Side-chain changes in a nanobody designed against a DUF4351 protein

The target was a DUF4351 domain-containing protein from Oceanospirillales, of which this sequence may represent a single domain: MLAENLQNWAQKERNEGRLEGRNEGRNEGQSLALQKLIQLKFGELPEWAQQQIAQADSEQIDHWISTLLEADTLDTLFRKN

The starting binder was a nanobody, numbered here sequentially along its chain: QVQLQESGGGLVQAGGSLRLSCVASGRSISNFLTVWFRQAPGKERKFVAAIIDGLPLYAESVKGRFTISRDNAKNTVHLQMNSLKPEDTAVYYCHSVDEDTRRFYWGKGTQVTVSS

Predicted complex (target, then binder):
Amino acid sequence: MLAENLQNWAQKERNEGRLEGRNEGRNEGQSLALQKLIQLKFGELPEWAQQQIAQADSEQIDHWISTLLEADTLDTLFRKN
Amino acid sequence: QVQLQESGGGLVQAGGSLRLSCVASGRSISNFLTVWFRQAPGKERKFVAAIIDGLPLYAESVKGRFTISRDNAKNTVHLQMNSLKPEDTAVYYCHSVDEDTRRFYWGKGTQVTVSS
């Protein structure tokens, strides 16, 4: 599943200090940015949030990245506006 | 205390280029994650580009046209914008996260206007 591959890839690259992907990384660039920002701001990236990100289109991902800095909680960030 | 200042905006014709700079003061940005956003009038702020662990990432709408880079010696992140289109018109904001303290910083924005 693409969602599982993205989750595994992001965690693996962080542990090894490497974020460089080949063909697959290009398609997931916005998703990786969002996941990193969430981890930095909230200190966690739970599985339910990863599943939401995996199912979203690029416009939704851009929206979440765009509002992340103003969101108080993960629930607020993913709440429909 | 960290402060960010954007510069390099202006008026340019479609097809032209601009180079934005985000200069940090107070601390080295070598450990910072930096994200560029833009906001057109009456619209939500939109992701443009980020540099994460030294790797650039881009919104689909700017791939191939914009390049983000970091100059640690000058405490500056740049956004090189080529092949500009009227739809790129917006205020561009620089936001940075200190990965050690998890504090977020943002600038006041710089206006980019692309005329047809």
């Amino acid at each position: 599943m693409l969602a599982e591959n993205l989750q595994n890839w992001a965690q693996k690259e962080r542990n090894e200090g490497r974020l460089e992907g080949r063909n697959e990384g290009r398609n997931e660039g916005q998703s990786l940015a969002l996941q990193k920002l969430i981890q930095l701001k909230f200190g966690e990236l739970p599985e339910w949030a990863q599943q939401q990100i995996a199912q979203a289109d690029s416009e939704q991902i851009d929206h979440w990245i765009s509002t992340l800095l103003e969101a108080d909680t993960l629930d607020t960030l993913f709440r429909k506006n | 205390q960290v402060q960010l200042q954007e510069s390099g905006g202006g008026l340019v014709q479609a097809g032209g280029s601009l180079r934005l700079s985000c200069v940090a003061s107070g601390r080295s940005i070598s450990n910072f994650l930096t994200v560029w956003f833009r906001q057109a009038p009456g619209k939500e702020r939109k992701f443009v580009a980020a540099i994460i662990d030294g790797l650039p990432l881009y919104a689909e709408s700017v791939k191939g046209r914009f390049t983000i880079s970091r100059d640690n010696a000058k405490n500056t992140v740049h956004l090189q914008m080529n092949s500009l289109k009227p739809e790129d018109t917006a205020v561009y904001y620089c936001h940075s996260v200190d990965e050690d303290t998890r504090r977020f910083y943002w600038g006041k924005g710089t206006q980019v206007t692309v005329s047809s």

The target's site was mostly helical, with one stretch running from about G25 to G43 and another from S58 to E70. All structures and outcomes were computed rather than measured, so each statement about binding is a prediction from a modelled interface. Each candidate was made from, and compared with, the best design so far, termed the current lead.

(1) The first candidate carried I52→V in CDR2. The starting design had no reliable pose, so no contacts could be assigned to the isoleucine. The predicted effect on binding was neutral. The pose remained uncertain with valine, leaving nothing to interpret structurally.

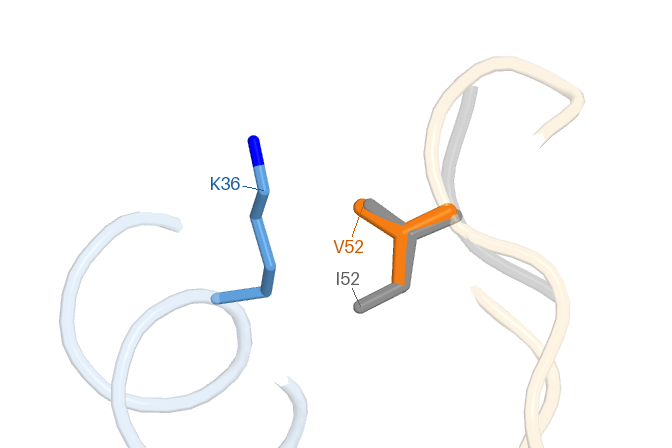
I52→V near target K36, with the old binder laid onto the new pose; in close-ups the old side chain is gray, the new one orange and target residues blue. Throughout, dashed lines are the polar contacts of just the one model drawn; the text follows the consensus of the predictions, so the two can differ.

(2) Y58→R replaced a CDR2 tyrosine whose position against the target was likewise unresolved. The modelled interface was plausibly as stable as before. The arginine found no consistent partner, which may explain why the added charge made little difference.

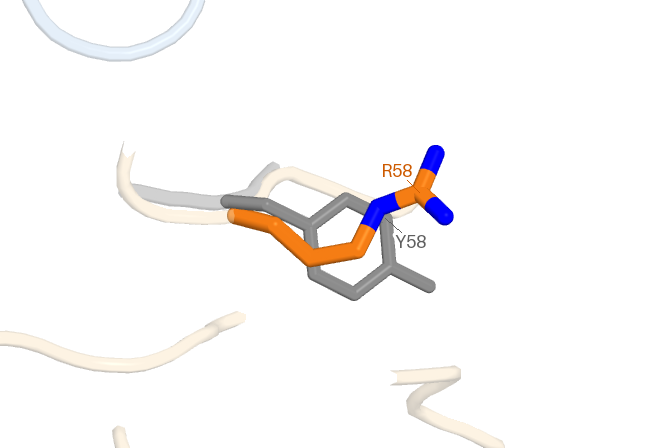
Y58→R, with the old binder laid onto the new pose and no target residue close enough to draw.

(3) F104→W enlarged an aromatic residue in CDR3, again with no dependable contacts to compare. The candidate was predicted to outperform the starting design and became the current lead. The tryptophan lay against target L37, K41 and L69. Its broad ring probably bridged the two helical stretches, covering both leucines and the hydrocarbon part of the lysine.

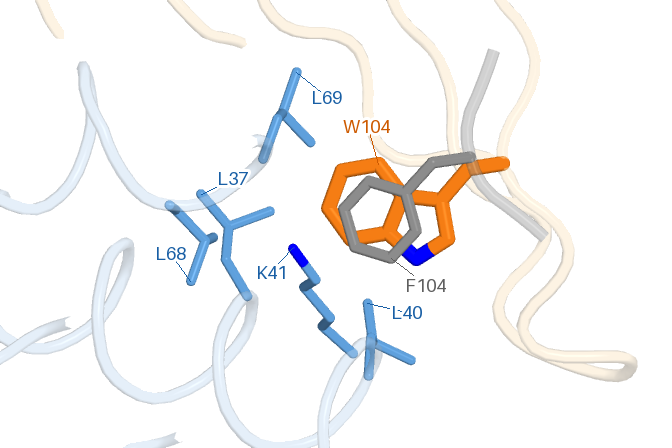
F104→W with target L37, L40, K41, L68 and L69.

(4) L33→H altered a CDR1 leucine that rested on target K36 and L40. Predicted binding appeared enhanced, and the swap joined W104 in the current lead. Histidine touched the same residues, so the contacts alone did not explain the gain. A flat, partly polar ring may have suited this boundary between a charged and a hydrophobic side chain.

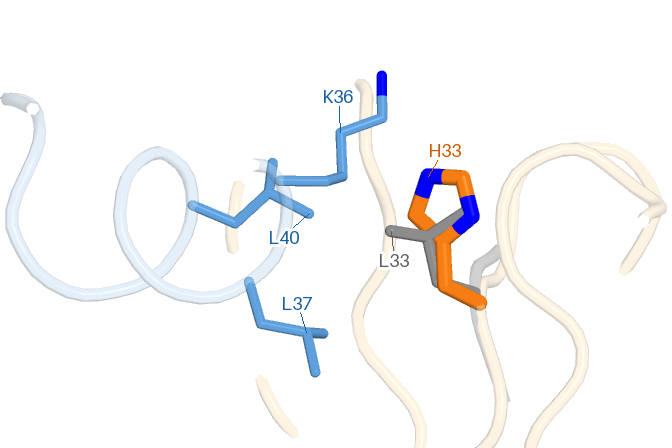
L33→H with target K36, L37 and L40.

(5) E99→D shortened a CDR3 glutamate that formed a salt bridge with target K36. The computed verdict was that the swap was inconsequential, and it was not kept. Aspartate retained the bridge, suggesting that the flexible lysine could reach an acid of either length.

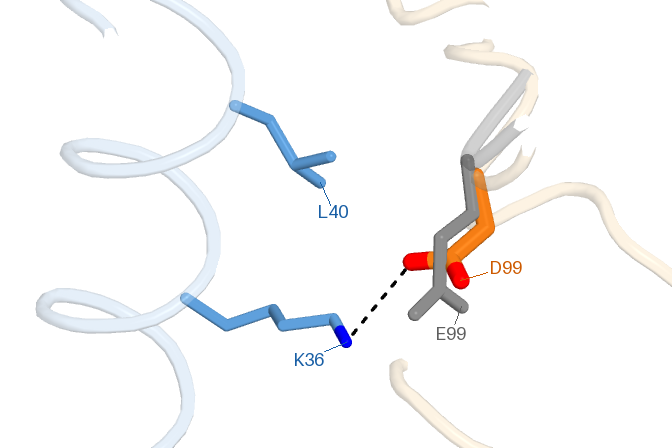
E99→D with target K36 and L40.

(6) D100→E lengthened the neighbouring CDR3 acid, which had no persistent contact with the target. Judged against the current lead, the predicted effect was neutral. Glutamate also stayed clear of the target, so the extra reach presumably had nothing to act on.

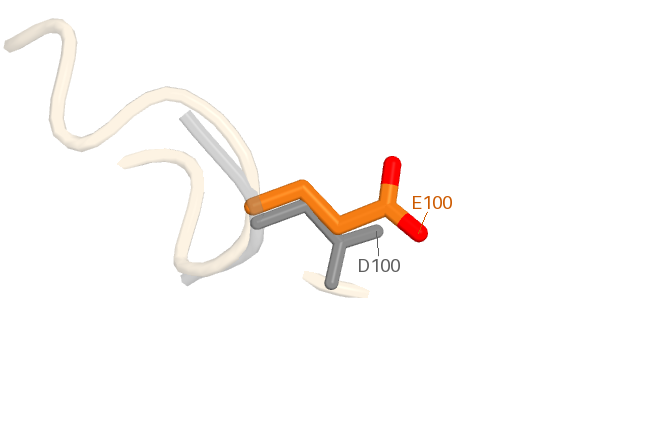
D100→E, with no target residue close enough to draw.

(7) L57→K introduced a charge in CDR2, where leucine had leaned on target Q30 and A33. The modelled interface was plausibly no more or less stable, and leucine stayed. Lysine lay along target G29 and A33, while binder E60 gained contact with target S58. The lysine's hydrocarbon stem probably stood in for leucine.

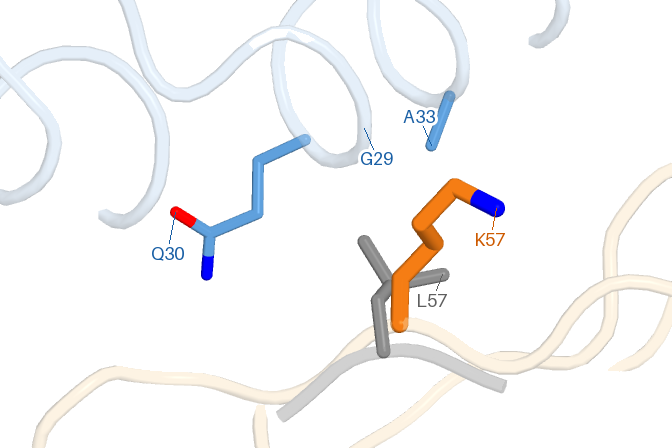
L57→K with target G29, Q30 and A33.

(8) D53→Y replaced a CDR2 aspartate that was salt-bridged to target K36. The current lead was predicted to remain the better binder. Tyrosine touched target A3, Q7 and K36 and hydrogen-bonded to the lysine, while binder L55 reached target A10. These additions apparently failed to compensate for the lost charge pair.

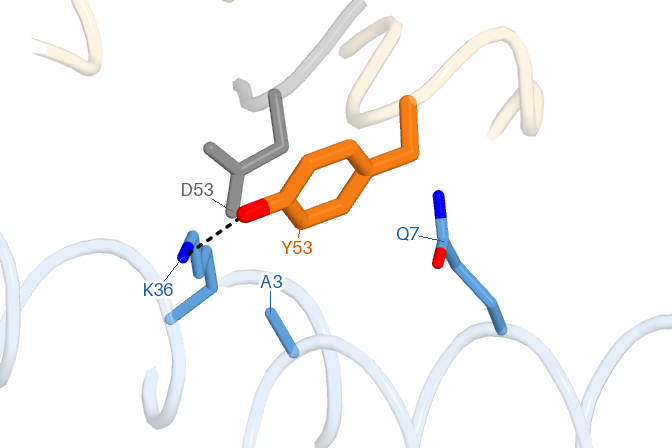
D53→Y with target A3, Q7 and K36.

(9) A59→R placed a long, basic side chain in CDR2, where alanine had only grazed target D62. Predicted binding appeared unaffected, and the swap was set aside. Arginine brushed target Q30, D62 and S66 without forming a salt bridge, and binder F37 lost contact with target I65. Such glancing contacts probably contributed little.

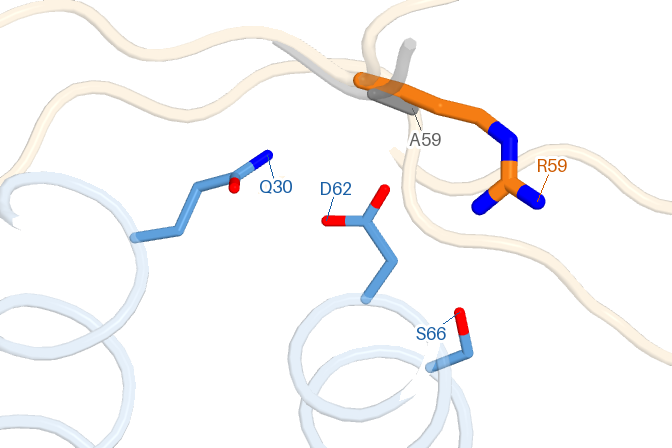
A59→R with target Q30, D62 and S66.

(10) W104→L exchanged the CDR3 tryptophan, which in the current lead covered target L37, L40, K41 and L69, for an aliphatic residue. The computed verdict was strongly detrimental. Leucine held none of these contacts steadily, suggesting that hydrophobicity was insufficient without the reach and area of the ring.

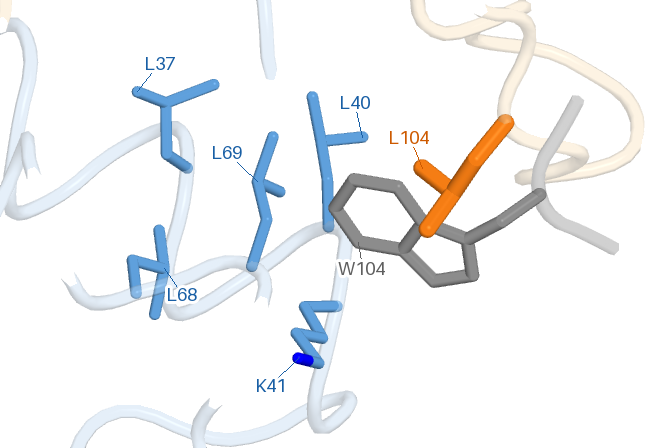
W104→L with target L37, L40, K41, L68 and L69.

(11) R102→K changed a CDR3 arginine that lightly touched target Q39, L40 and G43. The expected effect on binding was neutral, and arginine was retained. Lysine settled on target L40, while binder W104 lost contact with target L37. Either long, basic side chain seemed adequate at this edge of the site.

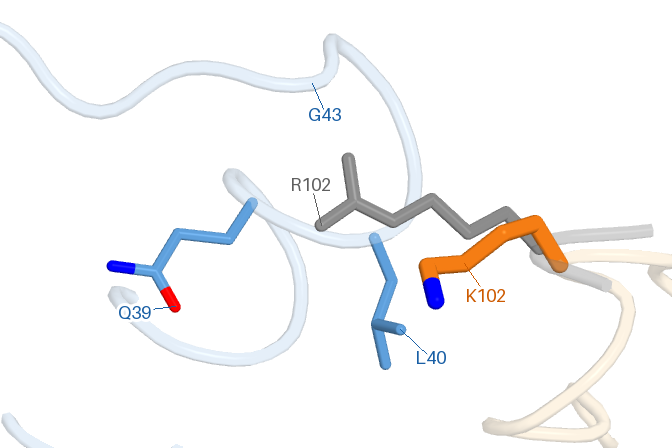
R102→K with target Q39, L40 and G43.

(12) H33→M replaced the CDR1 histidine that sat against target K36 and L40. The modelled interface was plausibly far less stable. Methionine kept both contacts and added target L37, and binder E99 gained target L40, but binder F47 lost target D62 and binder I52 lost target L37. The flexible chain may have disturbed neighbouring packing. Both nonpolar residues tried here fared worse than histidine, consistent with a preference for its compact, polar ring.

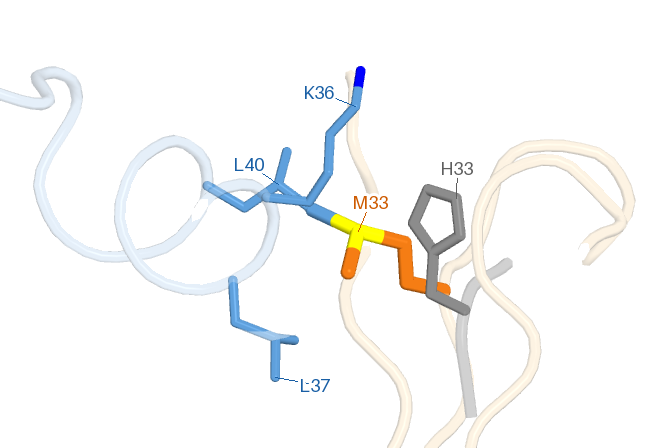
H33→M with target K36, L37 and L40.

(13) S28→T added a methyl group to a CDR1 serine that had no lasting target contact. The candidate was predicted to match the current lead, which stood. Threonine made no lasting contact either, probably because the position lay outside the interface.

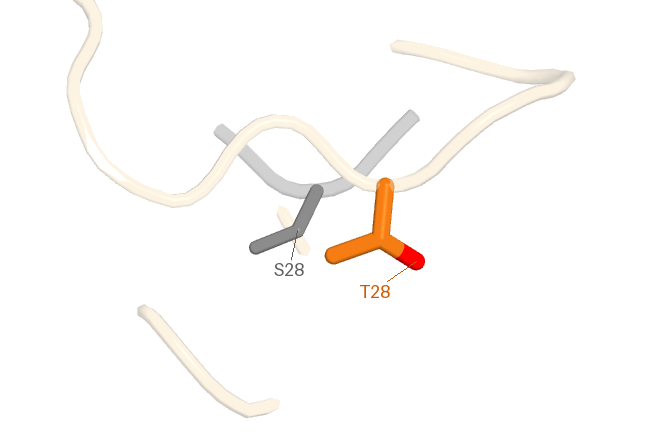
S28→T, with no target residue close enough to draw.

(14) W104→Y substituted a single aromatic ring for the tryptophan spanning target L37, L40, K41 and L69. Predicted binding appeared diminished. Tyrosine kept only K41 and L69; binder W106 gained target L69, and binder F37 lost target I65. Tyrosine cost less than leucine had, and with phenylalanine also behind tryptophan, the series suggested a need for a large aromatic surface.

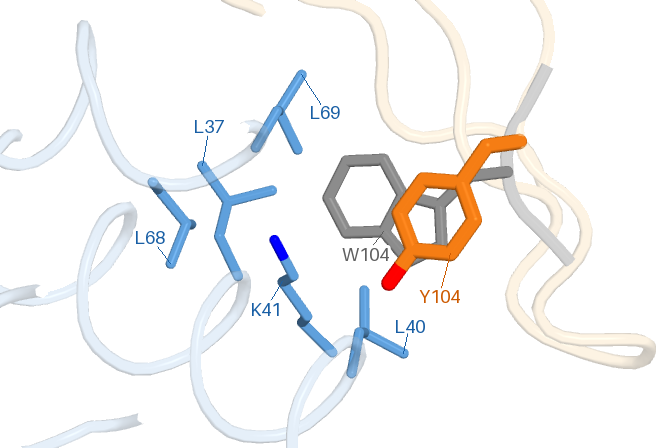
W104→Y with target L37, L40, K41, L68 and L69.

(15) V35→A trimmed a CDR1 valine that was in contact with target L37. The swap was computed to be highly detrimental. Alanine no longer engaged the target, binder W104 lost target L37 and binder F37 lost target S66, although binder W106 picked up target L69. Removing two methyl groups probably left a gap that loosened the hydrophobic centre.

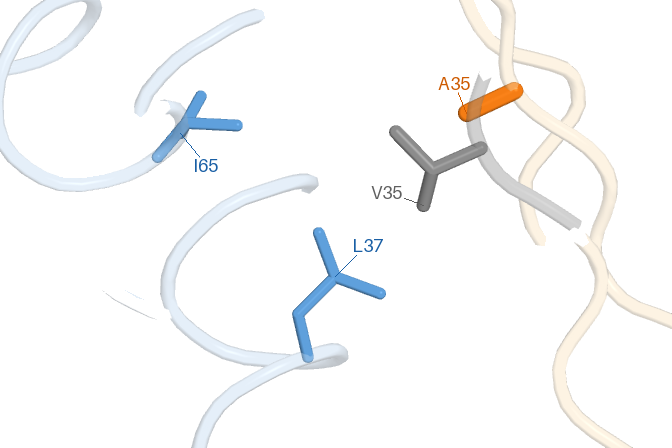
V35→A with target L37 and I65.

(16) L57→V shortened the CDR2 leucine lying on target Q30 and A33. The predicted effect was an improvement, and the candidate became the current lead. Valine kept both contacts and added target G29, while binder K63 gained a hydrogen bond to target Q30. Glycine and alanine leave a shallow helix face, which a short, branched residue may have approached more closely than leucine or lysine could.

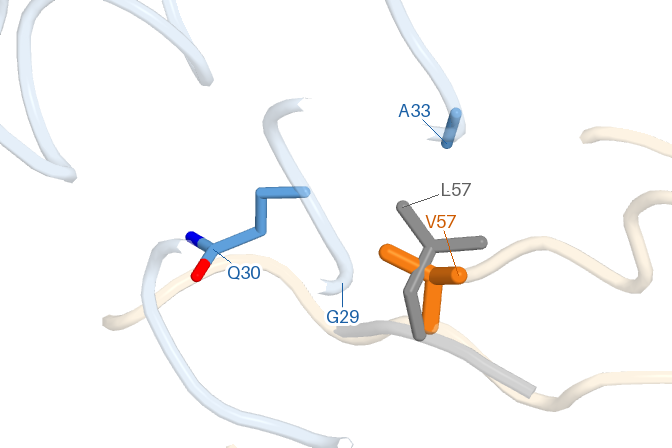
L57→V with target G29, Q30 and A33, the old binder laid onto the new pose.

(17) L55→I changed the branching of a CDR2 leucine that did not consistently touch the target. The modelled interface was plausibly just as stable, and the swap was not adopted. Isoleucine was similarly unengaged, so its shape probably mattered little.

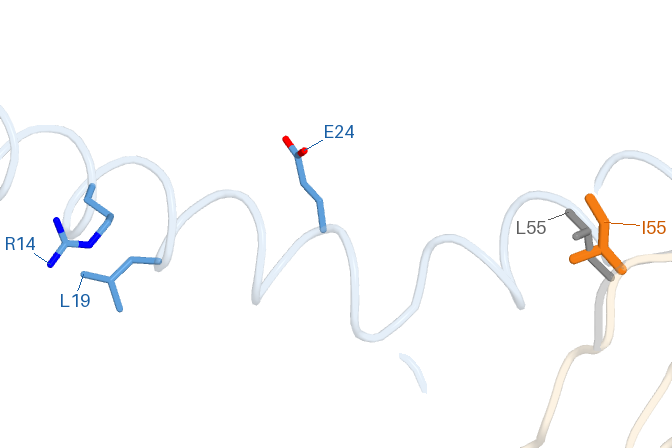
L55→I with target R14, L19 and E24.

(18) R102→K was tried again in the lead containing V57, where the arginine rested on target L40 and hydrogen-bonded to the backbone of target Q39. The candidate was predicted to equal the current lead, so arginine stayed. Lysine kept the L40 contact without the hydrogen bond, implying that this bond contributed little.

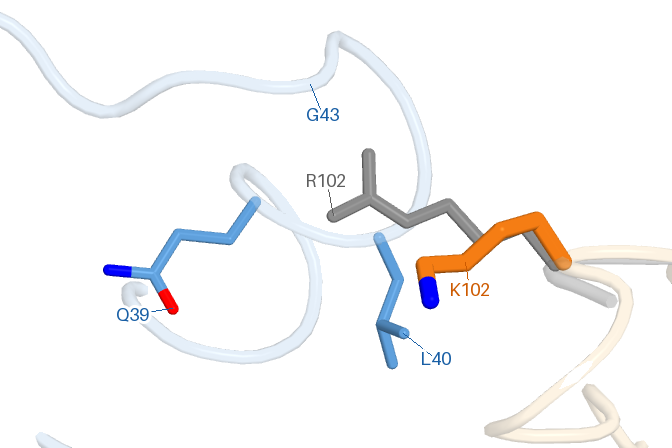
R102→K with target Q39, L40 and G43.

The best design overall carried F104→W + L33→H + L57→V. It was predicted to bind far better than the start and had a confidently modelled interface. Its sequence was: QVQLQESGGGLVQAGGSLRLSCVASGRSISNFHTVWFRQAPGKERKFVAAIIDGLPVYAESVKGRFTISRDNAKNTVHLQMNSLKPEDTAVYYCHSVDEDTRRWYWGKGTQVTVSS

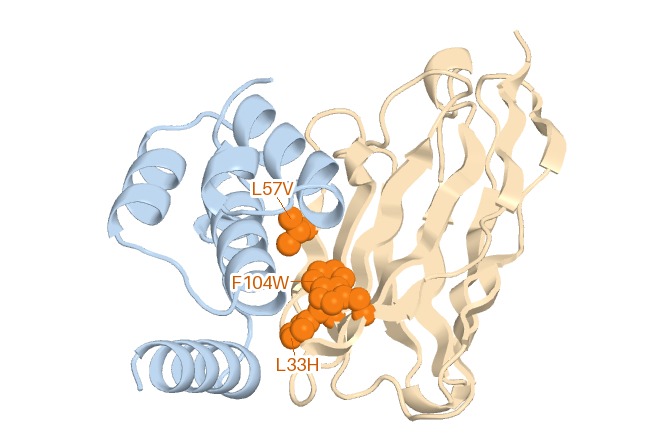
The final complex, with the target pale blue, the binder pale orange and side chains that differ from the start shown as orange spheres.

The predictions favored close coverage of the hydrophobic surface formed by target L37, L40 and L69. On the binder, this called for tryptophan at 104, valine rather than alanine at 35, and histidine at 33 beside target K36 and L40. Binder F37, F47, I52, H95 and V97 extended the packing, with the two phenylalanines lying on target I65 and S66, although their individual contributions were not established.

Around this centre, the models favored acids facing target K36, with aspartate at binder position 53 and either acid at 99, and a short, branched residue at 57 against target G29, Q30 and A33. Arginine and lysine served equally at 102, and the swaps at 28, 55, 58, 59 and 100 made little predicted difference. The changes to avoid, on these predictions, were shrinking binder residue 104 or 35, placing methionine at 33, and trading the salt bridge at 53 for aromatic bulk, even when the replacement touched more of the target.